# Mutating a minibinder against a Bacillaceae head-tail adaptor protein

The starting design was a helical minibinder of 92 residues that lay against a head-tail adaptor protein from Bacillaceae, mainly through helices 2 and 4. Every structure and binding change described here was predicted by computation, and none was observed experimentally.

Target sequence: MMYLRQGKSSVEIGELRTKIDICVEGTEIDRKNGIQKTVYNSILTTRAKVIGESGKAFLGADRELHQVRKRVFLRKRRNLQLTEKHFIRLEDGYVYKIYSLNEYDVMFNELLLQRIEQ

Starting binder sequence: SELEKEYLNADFPPMDPVVVYFANHLVEEGFSEEEAVELAIEFYDIMKELAKKGAKEYMKKGISANEFEDEFFIYMLKKFKKYLEEKKKEKQ

The two are predicted to dock like this:
């Protein structure tokens, strides 16, 4: 028998409901002043399971938002190989970098995301 | 057309990952490895035929292959849950 179990819980039915954008970094030039700015262009919109690893992260009671981290389970695709050079835009409108990309099981990859400052 | 090329290149659903994934679920639910693989292959064959029909309908509506794949994948997970419950009842 081929390897049938990876010792991890399956992604459950109904959990793949969140639309996400897989993006690549690009640049745009502001026509008014010629200044170059970083933009993130969607190459694929897909559904995934998204889990917040923590809510707001605080250093001290009067500080908000240091980093927002997300854990994303995304279906493997033969026509798209994700790398740490890809970025993820979530429903909150923020862009996240992929700081960890791991195989979770035969069907899903696991992405650990960190919000980038925009 | 570019849309027709998208659907032809999709290779969906992929047999080996689907069979392994659902066979693992069946083993977790108490089926033997041989039963689990046989049932997962049967399930895959059903899903493959439904995907062919669904792809034709979605393509006629101008829906991208990626959107079809995402929706069909969710549908397949739902159908497997029902399939699993039916097979568990038949076994017990």
């Amino acid at each position: 028998m081929m390897y049938l179990r990876q010792g991890k819980s399956s992604v459950e039915i109904g959990e793949l409901r969140t639309k996400i954008d897989i993006c690549v970094e690009g640049t745009e030039i502001d026509r008014k002043n010629g200044i170059q700015k970083t933009v993130y262009n969607s190459i694929l919109t897909t559904r995934a399971k998204v889990i917040g690893e923590s809510g707001k992260a605080f250093l001290g009671a009067d500080r908000e938002l240091h980093q927002v981290r997300k854990r994303v389970f995304l279906r493997k695709r033969r026509n798209l190989q994700l790398t740490e050079k890809h970025f993820i835009r979530l429903e909150d409108g923020y862009v996240y970098k992929i700081y960890s990309l791991n195989e979770y099981d035969v069907m899903f990859n696991e992405l650990l995301l960190q919000r980038i400052e925009q | 057309s570019e849309l027709e090329k998208e659907y032809l290149n999709a290779d969906f659903p992929p047999m080996d990952p689907v069979v392994v994934y659902f066979a693992n679920h069946l083993v977790e639910e108490g089926f033997s490895e041989e039963e689990a693989v046989e049932l997962a292959i049967e399930f895959y064959d059903i899903m493959k035929e439904l995907a062919k029909k669904g792809a034709k309908e979605y393509m006629k509506k101008g829906i991208s292959a990626n959107e079809f794949e995402d929706e069909f994948f969710i549908y397949m997970l739902k159908k497997f849950k029902k399939y699993l419950e039916e097979k568990k009842k038949e076994k017990q």

On helix 2, binder Val18, Val20 and Tyr21 covered the target stretch from Asp105 to Phe108. On helix 4, Glu69 paired with target Arg75, and Asp70 with target Arg75 and Arg77, while binder Phe73, Ile74 and Leu77 met a hydrophobic surface including target Ile13 and Leu16. From a binder loop, Asp11 formed a salt bridge with target Arg78.

Each step mutated the incumbent, meaning the best design so far.

## Step 1: p.Tyr21Pro and p.Glu69Gln

With p.Tyr21Pro and p.Glu69Gln, predicted binding was greatly reduced, and the starting design remained the incumbent. Binder Tyr21 had covered target Asp105 to Phe108, and Glu69 had paired with target Arg75. The mutant could not be placed reliably. Proline removes the aromatic ring and can distort a helix, while glutamine removes the charge, so either could have contributed.

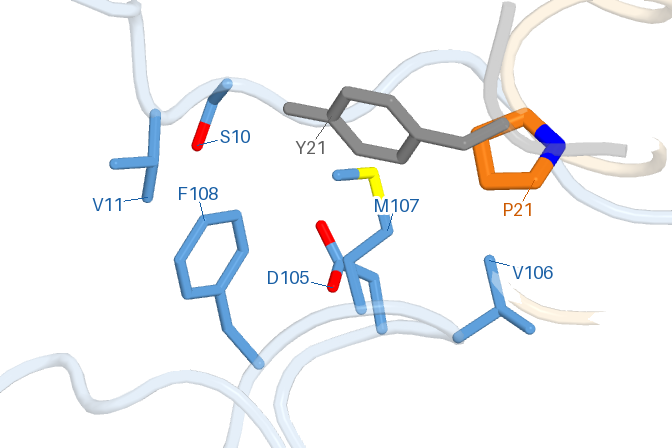
The p.Tyr21Pro site near target Asp105 to Phe108, with the old side chain gray, the new one orange and target residues blue. Here and below, any dashes link polar atoms that lie close in one sampled model; the text counts only contacts that most of the models share.

## Step 2: p.Tyr21Phe and p.Leu77Arg

Predicted affinity was lower with p.Tyr21Phe and p.Leu77Arg, and both were discarded. No dependable binding geometry emerged. Phenylalanine kept the ring but lacked the hydroxyl, whereas arginine put a charge where leucine had touched target Ile13. That charge may have suited an arginine-rich target poorly, but the effects were not separated.

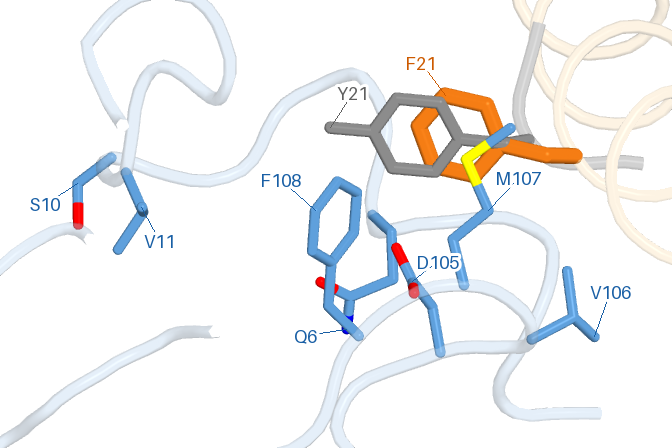
The p.Tyr21Phe site with target Ser10 and Asp105 to Phe108.

## Step 3: p.Pro17Asp and p.Glu71Asp

The pair p.Pro17Asp and p.Glu71Asp improved predicted binding and gave a new incumbent. On helix 4, Glu71 had made no lasting contact, but the shorter Asp71 formed a salt bridge with target Arg47. Position 17, on helix 2, still only grazed target Val106 and Met107. The binder loop gained hydrogen bonds to target Arg78 and Asn79, although binder Asn66 lost its bond to target Arg77. Better charge complementarity was a plausible explanation.

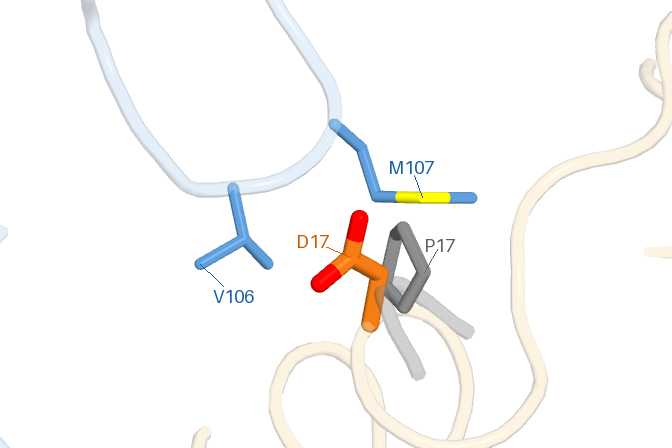
The p.Pro17Asp site beside target Val106 and Met107.

## Step 4: p.Glu33Leu and p.Lys81Pro

After p.Glu33Leu and p.Lys81Pro, predicted binding was essentially unchanged, and the incumbent stayed. Position 33, on helix 3, let go of target Leu4. On helix 4, Pro81 sat more firmly against target Ile13 than lysine had, joined by binder Lys78. These shifts may have offset each other.

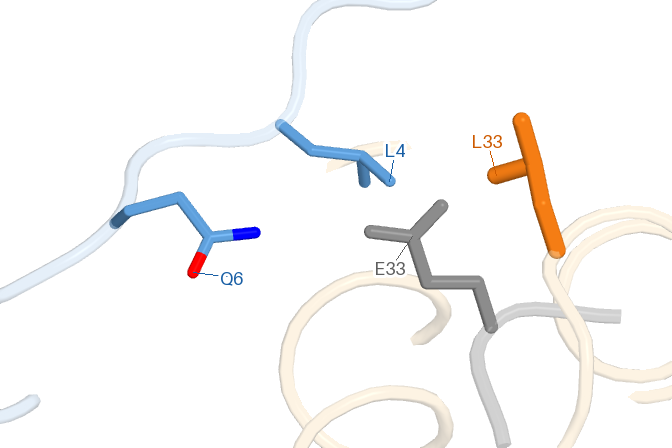
The p.Glu33Leu site with target Leu4 and Gln6.

## Step 5: p.Val37Ile and p.Lys53Glu

Combining p.Val37Ile with p.Lys53Glu left predicted affinity about level, so neither was kept. Both lay on helix 3. Isoleucine rested on target Leu4 as the smaller valine had, and the charge reversal at position 53 involved no persistent target contact.

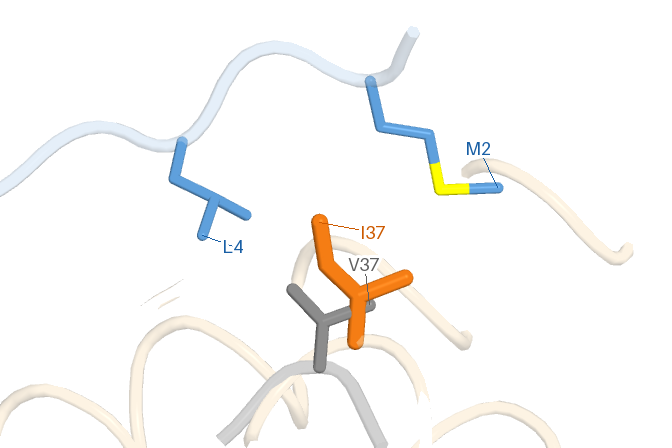
The p.Val37Ile site near target Met2 and Leu4.

## Step 6: p.Lys5Arg and p.Ile41Thr

Together, p.Lys5Arg and p.Ile41Thr were predicted to impair binding and were dropped. Neither position, on helices 1 and 3 respectively, engaged the target before or after, so their own contacts offered no explanation. Elsewhere, binder Asp11 lost its hydrogen bond to target Asn79 and binder Leu77 left target Leu16, suggesting an indirect effect.

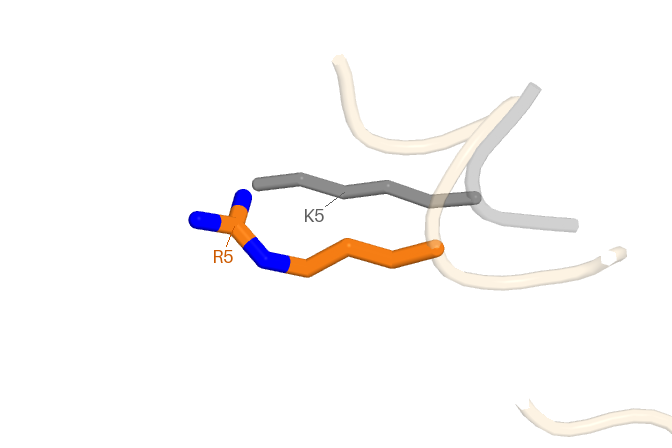
The p.Lys5Arg site, with no target residue near enough to draw.

## Step 7: p.Asn66Glu and p.Phe73Leu

The mutations p.Asn66Glu and p.Phe73Leu brought a predicted loss of binding, and the incumbent stood. On helix 4, Glu66 turned glancing contacts into salt bridges with target Arg75 and Arg77. Leu73 still touched target Leu16, Arg75 and Phe108 but no longer reached Met107, and binder Asp11 lost its salt bridge to target Arg78. The new charge pairs apparently did not make up for these losses.

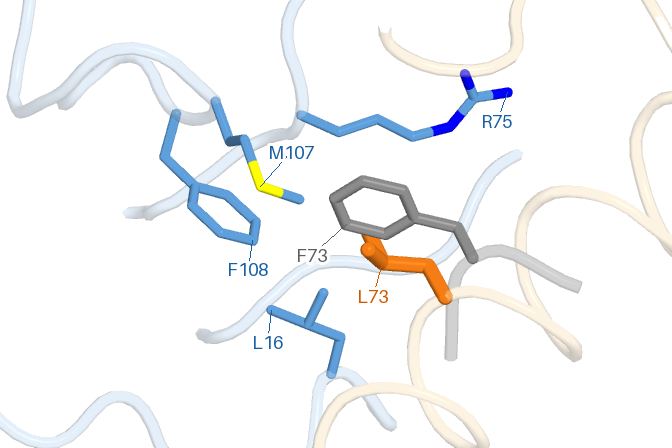
The p.Phe73Leu site among target Leu16, Arg75, Met107 and Phe108.

## Step 8: p.Asp70Trp and p.Ile74Asp

Predicted affinity was far lower with p.Asp70Trp and p.Ile74Asp, which were rejected. On helix 4, Asp70 had bonded to target Thr46, Arg75 and Arg77, and Ile74 had leaned on target Arg47. The mutant's placement was uncertain. Replacing a well-paired carboxylate with a bulky ring, and a hydrophobic side chain with a charge, probably disrupted this face.

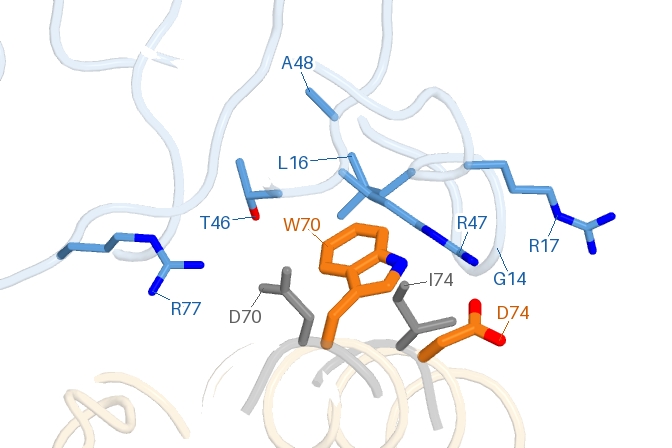
The p.Asp70Trp and p.Ile74Asp sites near target Leu16, Thr46, Arg47 and Arg77.

## Step 9: p.Asp16Asn and p.Ala23Lys

With p.Asp16Asn and p.Ala23Lys, predicted binding hardly moved, and the incumbent was retained. On helix 2, Asp16 had brushed target Met2, and Ala23 had brushed target Leu4. Neither replacement held a contact, which suggested that little depended on these marginal touches.

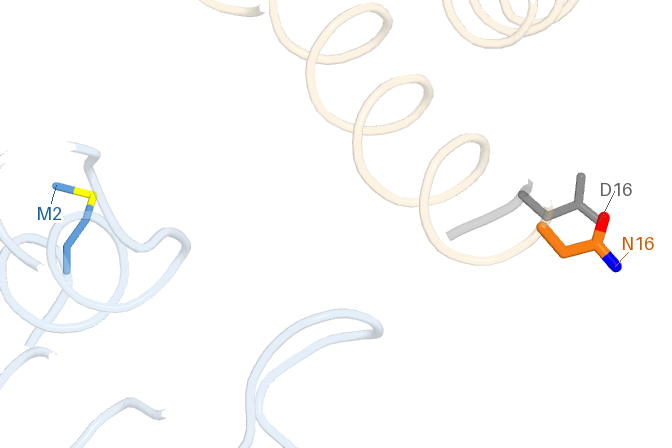
The p.Asp16Asn site beside target Met2.

## Step 10: p.His25Lys and p.Val37Ile

Pairing p.His25Lys with p.Val37Ile made no clear difference to predicted affinity, and neither was adopted. On helix 2, His25 had hydrogen-bonded to target Ser10, which lysine did not engage. Position 37 lost its contact with target Leu4 this time. Both interactions therefore seemed dispensable in this setting.

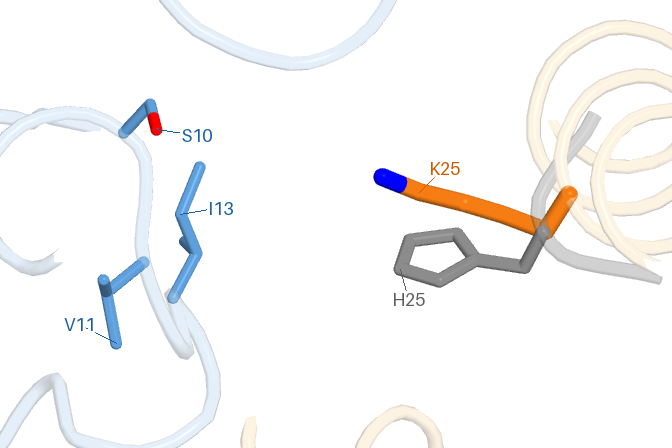
The p.His25Lys site with target Ser10, Val11 and Ile13.

## Step 11: p.Ala10Leu and p.Val37Ile

The combination of p.Ala10Leu and p.Val37Ile produced a predicted gain in binding and became the incumbent. In the loop, Leu10 just reached target Arg78, where alanine had made no stable contact, and Ile37 maintained packing against target Leu4. Binder Asn66 regained its bond to target Arg77, while binder Lys78 and Lys81 settled onto target Ile13. The earlier neutral pairs containing Ile37 hinted that Leu10 mattered, but it was never tested alone.

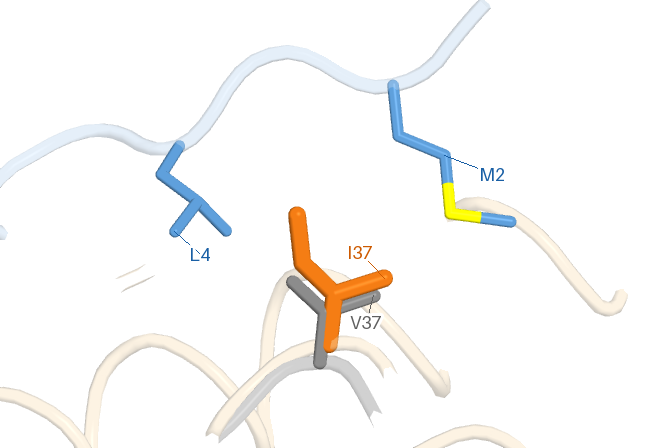
The p.Val37Ile site alongside target Met2 and Leu4.

## Step 12: p.Asp11Trp and p.Asn66Ile

Introducing p.Asp11Trp and p.Asn66Ile sharply reduced predicted binding, so the incumbent stayed. Binder Asp11 had formed a salt bridge with target Arg78 and hydrogen bonds to the backbone of target Arg78 and Asn79. Binder Asn66 had bonded to target Thr45 and Arg77. No trustworthy complex was obtained, plausibly because the hydrophobic replacements could not reproduce this polar network.

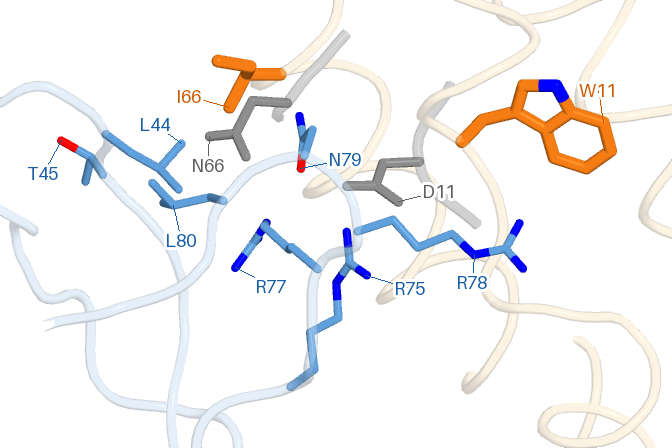
The p.Asp11Trp and p.Asn66Ile sites with target Thr45, Arg75, Arg77, Arg78 and Asn79.

## Step 13: p.Phe12Leu and p.Ala23Gly

Predicted affinity was higher with p.Phe12Leu and p.Ala23Gly, and both were carried forward. Loop position 12 bonded to target Arg78 through its backbone before and after, an interaction that needs no aromatic ring. Gly23 skimmed target Leu4 as alanine had. New contacts arose elsewhere, between binder Val18 and target Met107 and between binder Asn66 and target Arg75, so the smaller residues may have allowed a closer fit.

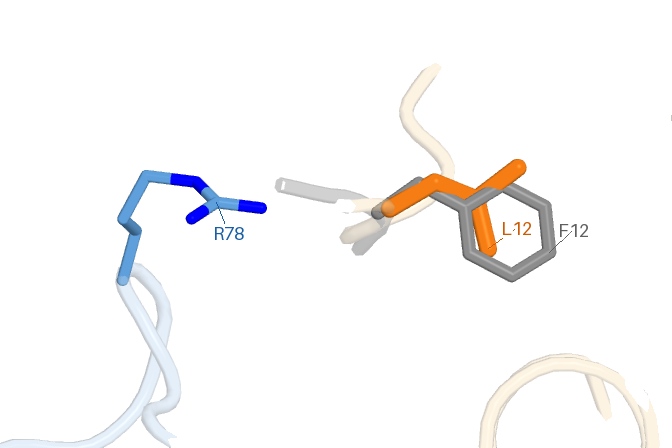
The p.Phe12Leu site next to target Arg78.

## Step 14: p.Pro13Phe and p.Leu77Tyr

The pair p.Pro13Phe and p.Leu77Tyr caused a large predicted loss of binding and was set aside. In the loop, Pro13 had rested on target Met107, but phenylalanine found no steady partner. Tyr77 kept contact with target Ile13 and added Gly14. Binder Asp11 lost hydrogen bonds to target Arg75, Arg78 and Asn79. Proline's rigidity may have organized the loop, although a cost from tyrosine could not be excluded.

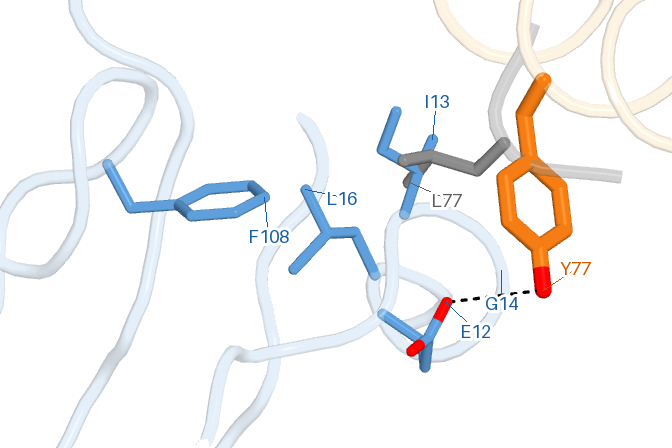
The p.Leu77Tyr site near target Ile13, Gly14 and Leu16.

## Step 15: p.Leu12Tyr and p.Met76Tyr

With p.Leu12Tyr and p.Met76Tyr, predicted binding was reduced, and neither was kept. Tyr12 preserved the backbone bond to target Arg78, while position 76, on helix 4, lost its faint contact with target Met107. Binder Asp11 and Asn66 both lost hydrogen bonds to target Arg75, perhaps because the added bulk shifted the binder.

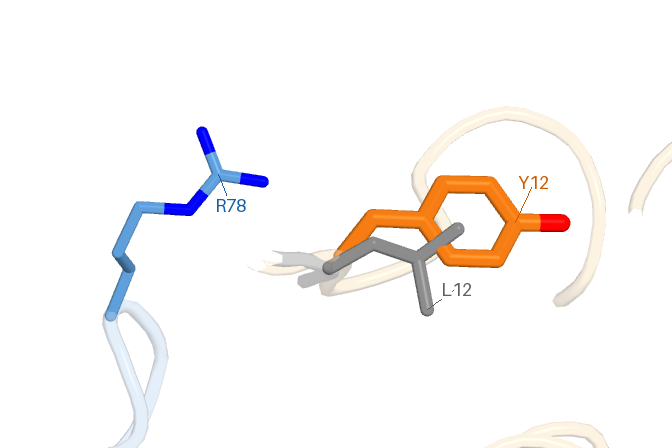
The p.Leu12Tyr site beside target Arg78.

## Step 16: p.Val20Trp and p.Tyr21His

Predicted affinity was much the same after p.Val20Trp and p.Tyr21His, leaving the incumbent in place. Trp20 kept valine's contact with target Val106 and extended to Leu4. His21 covered less of the target than tyrosine had, but hydrogen-bonded to target Asp105. Binder Asp17 also gained salt bridges with target Lys76 and Arg78. These additions may have balanced the lost packing.

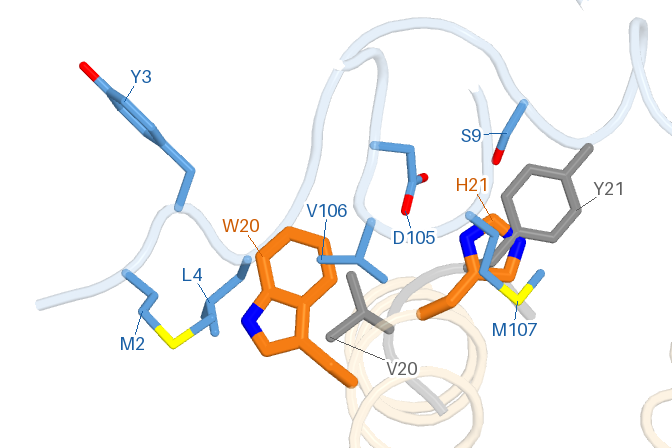
The p.Tyr21His and p.Val20Trp sites with target Leu4, Asp105, Val106 and Met107.

## Step 17: p.Pro14Ala and p.Phe80Tyr

The mutations p.Pro14Ala and p.Phe80Tyr left predicted binding effectively unchanged and were not adopted. Neither original residue had held a target contact. Ala14, in the loop, grazed target Arg78, and Tyr80, on helix 4, lay against target Ile13, whose backbone gained a hydrogen bond from binder Lys81. The extra contacts brought no evident benefit.

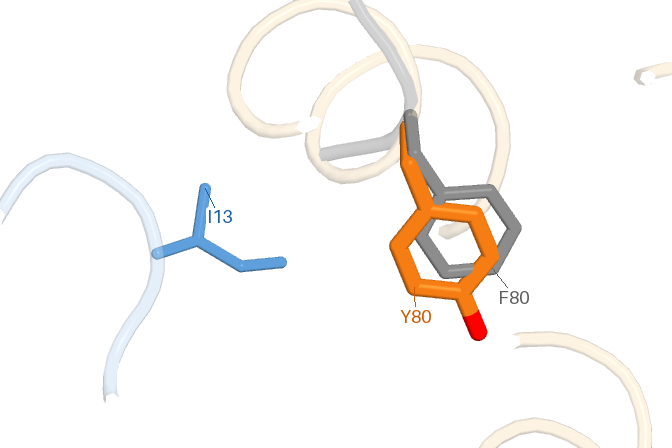
The p.Phe80Tyr site next to target Ile13.

## The final design and what the target wanted

The best design came from step 13 and carried p.Ala10Leu, p.Phe12Leu, p.Pro17Asp, p.Ala23Gly, p.Val37Ile and p.Glu71Asp. Its predicted binding was greatly improved over the start, and its interface was modelled with confidence.

Final binder sequence: SELEKEYLNLDLPPMDDVVVYFGNHLVEEGFSEEEAIELAIEFYDIMKELAKKGAKEYMKKGISANEFEDDFFIYMLKKFKKYLEEKKKEKQ

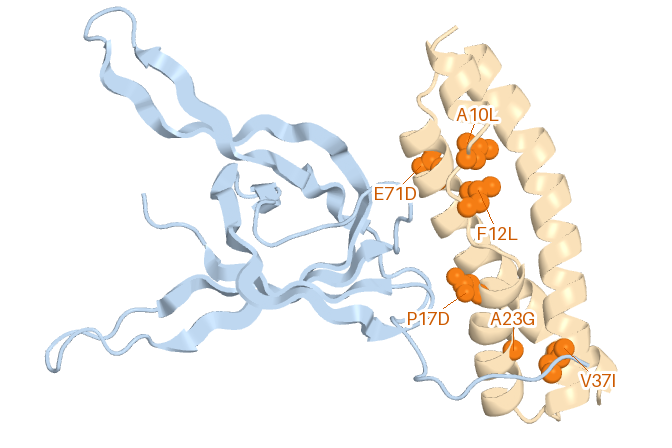
The whole final complex, with the target pale blue, the binder pale orange and side chains that differ from the start as orange spheres.

The predictions favored acidic and polar binder residues facing the target's arginines: Asp11 at target Arg78, Asp71 at target Arg47, and Asn66, Glu69 and Asp70 around target Arg75 and Arg77. They also favored hydrophobic packing alongside, with binder Phe73 and Ile74 on target Leu16, binder Leu77 on target Ile13, and binder Pro13, Val18 and Tyr21 on target Met107. Histidine was tolerated at position 21 when accompanied by Trp20. The favored designs also had leucine at positions 10 and 12, aspartate at 17, glycine at 23 and isoleucine at 37, although paired mutations left individual contributions uncertain.

The predictions disfavored combinations that put bulky hydrophobic residues in place of Asp11 or Asp70, replaced Pro13, Asn66 or Leu77, shrank Phe73, or placed proline at position 21. Above all, they favored preserving the polar network around binder Asp11 and the packing beside it over simply adding contacts.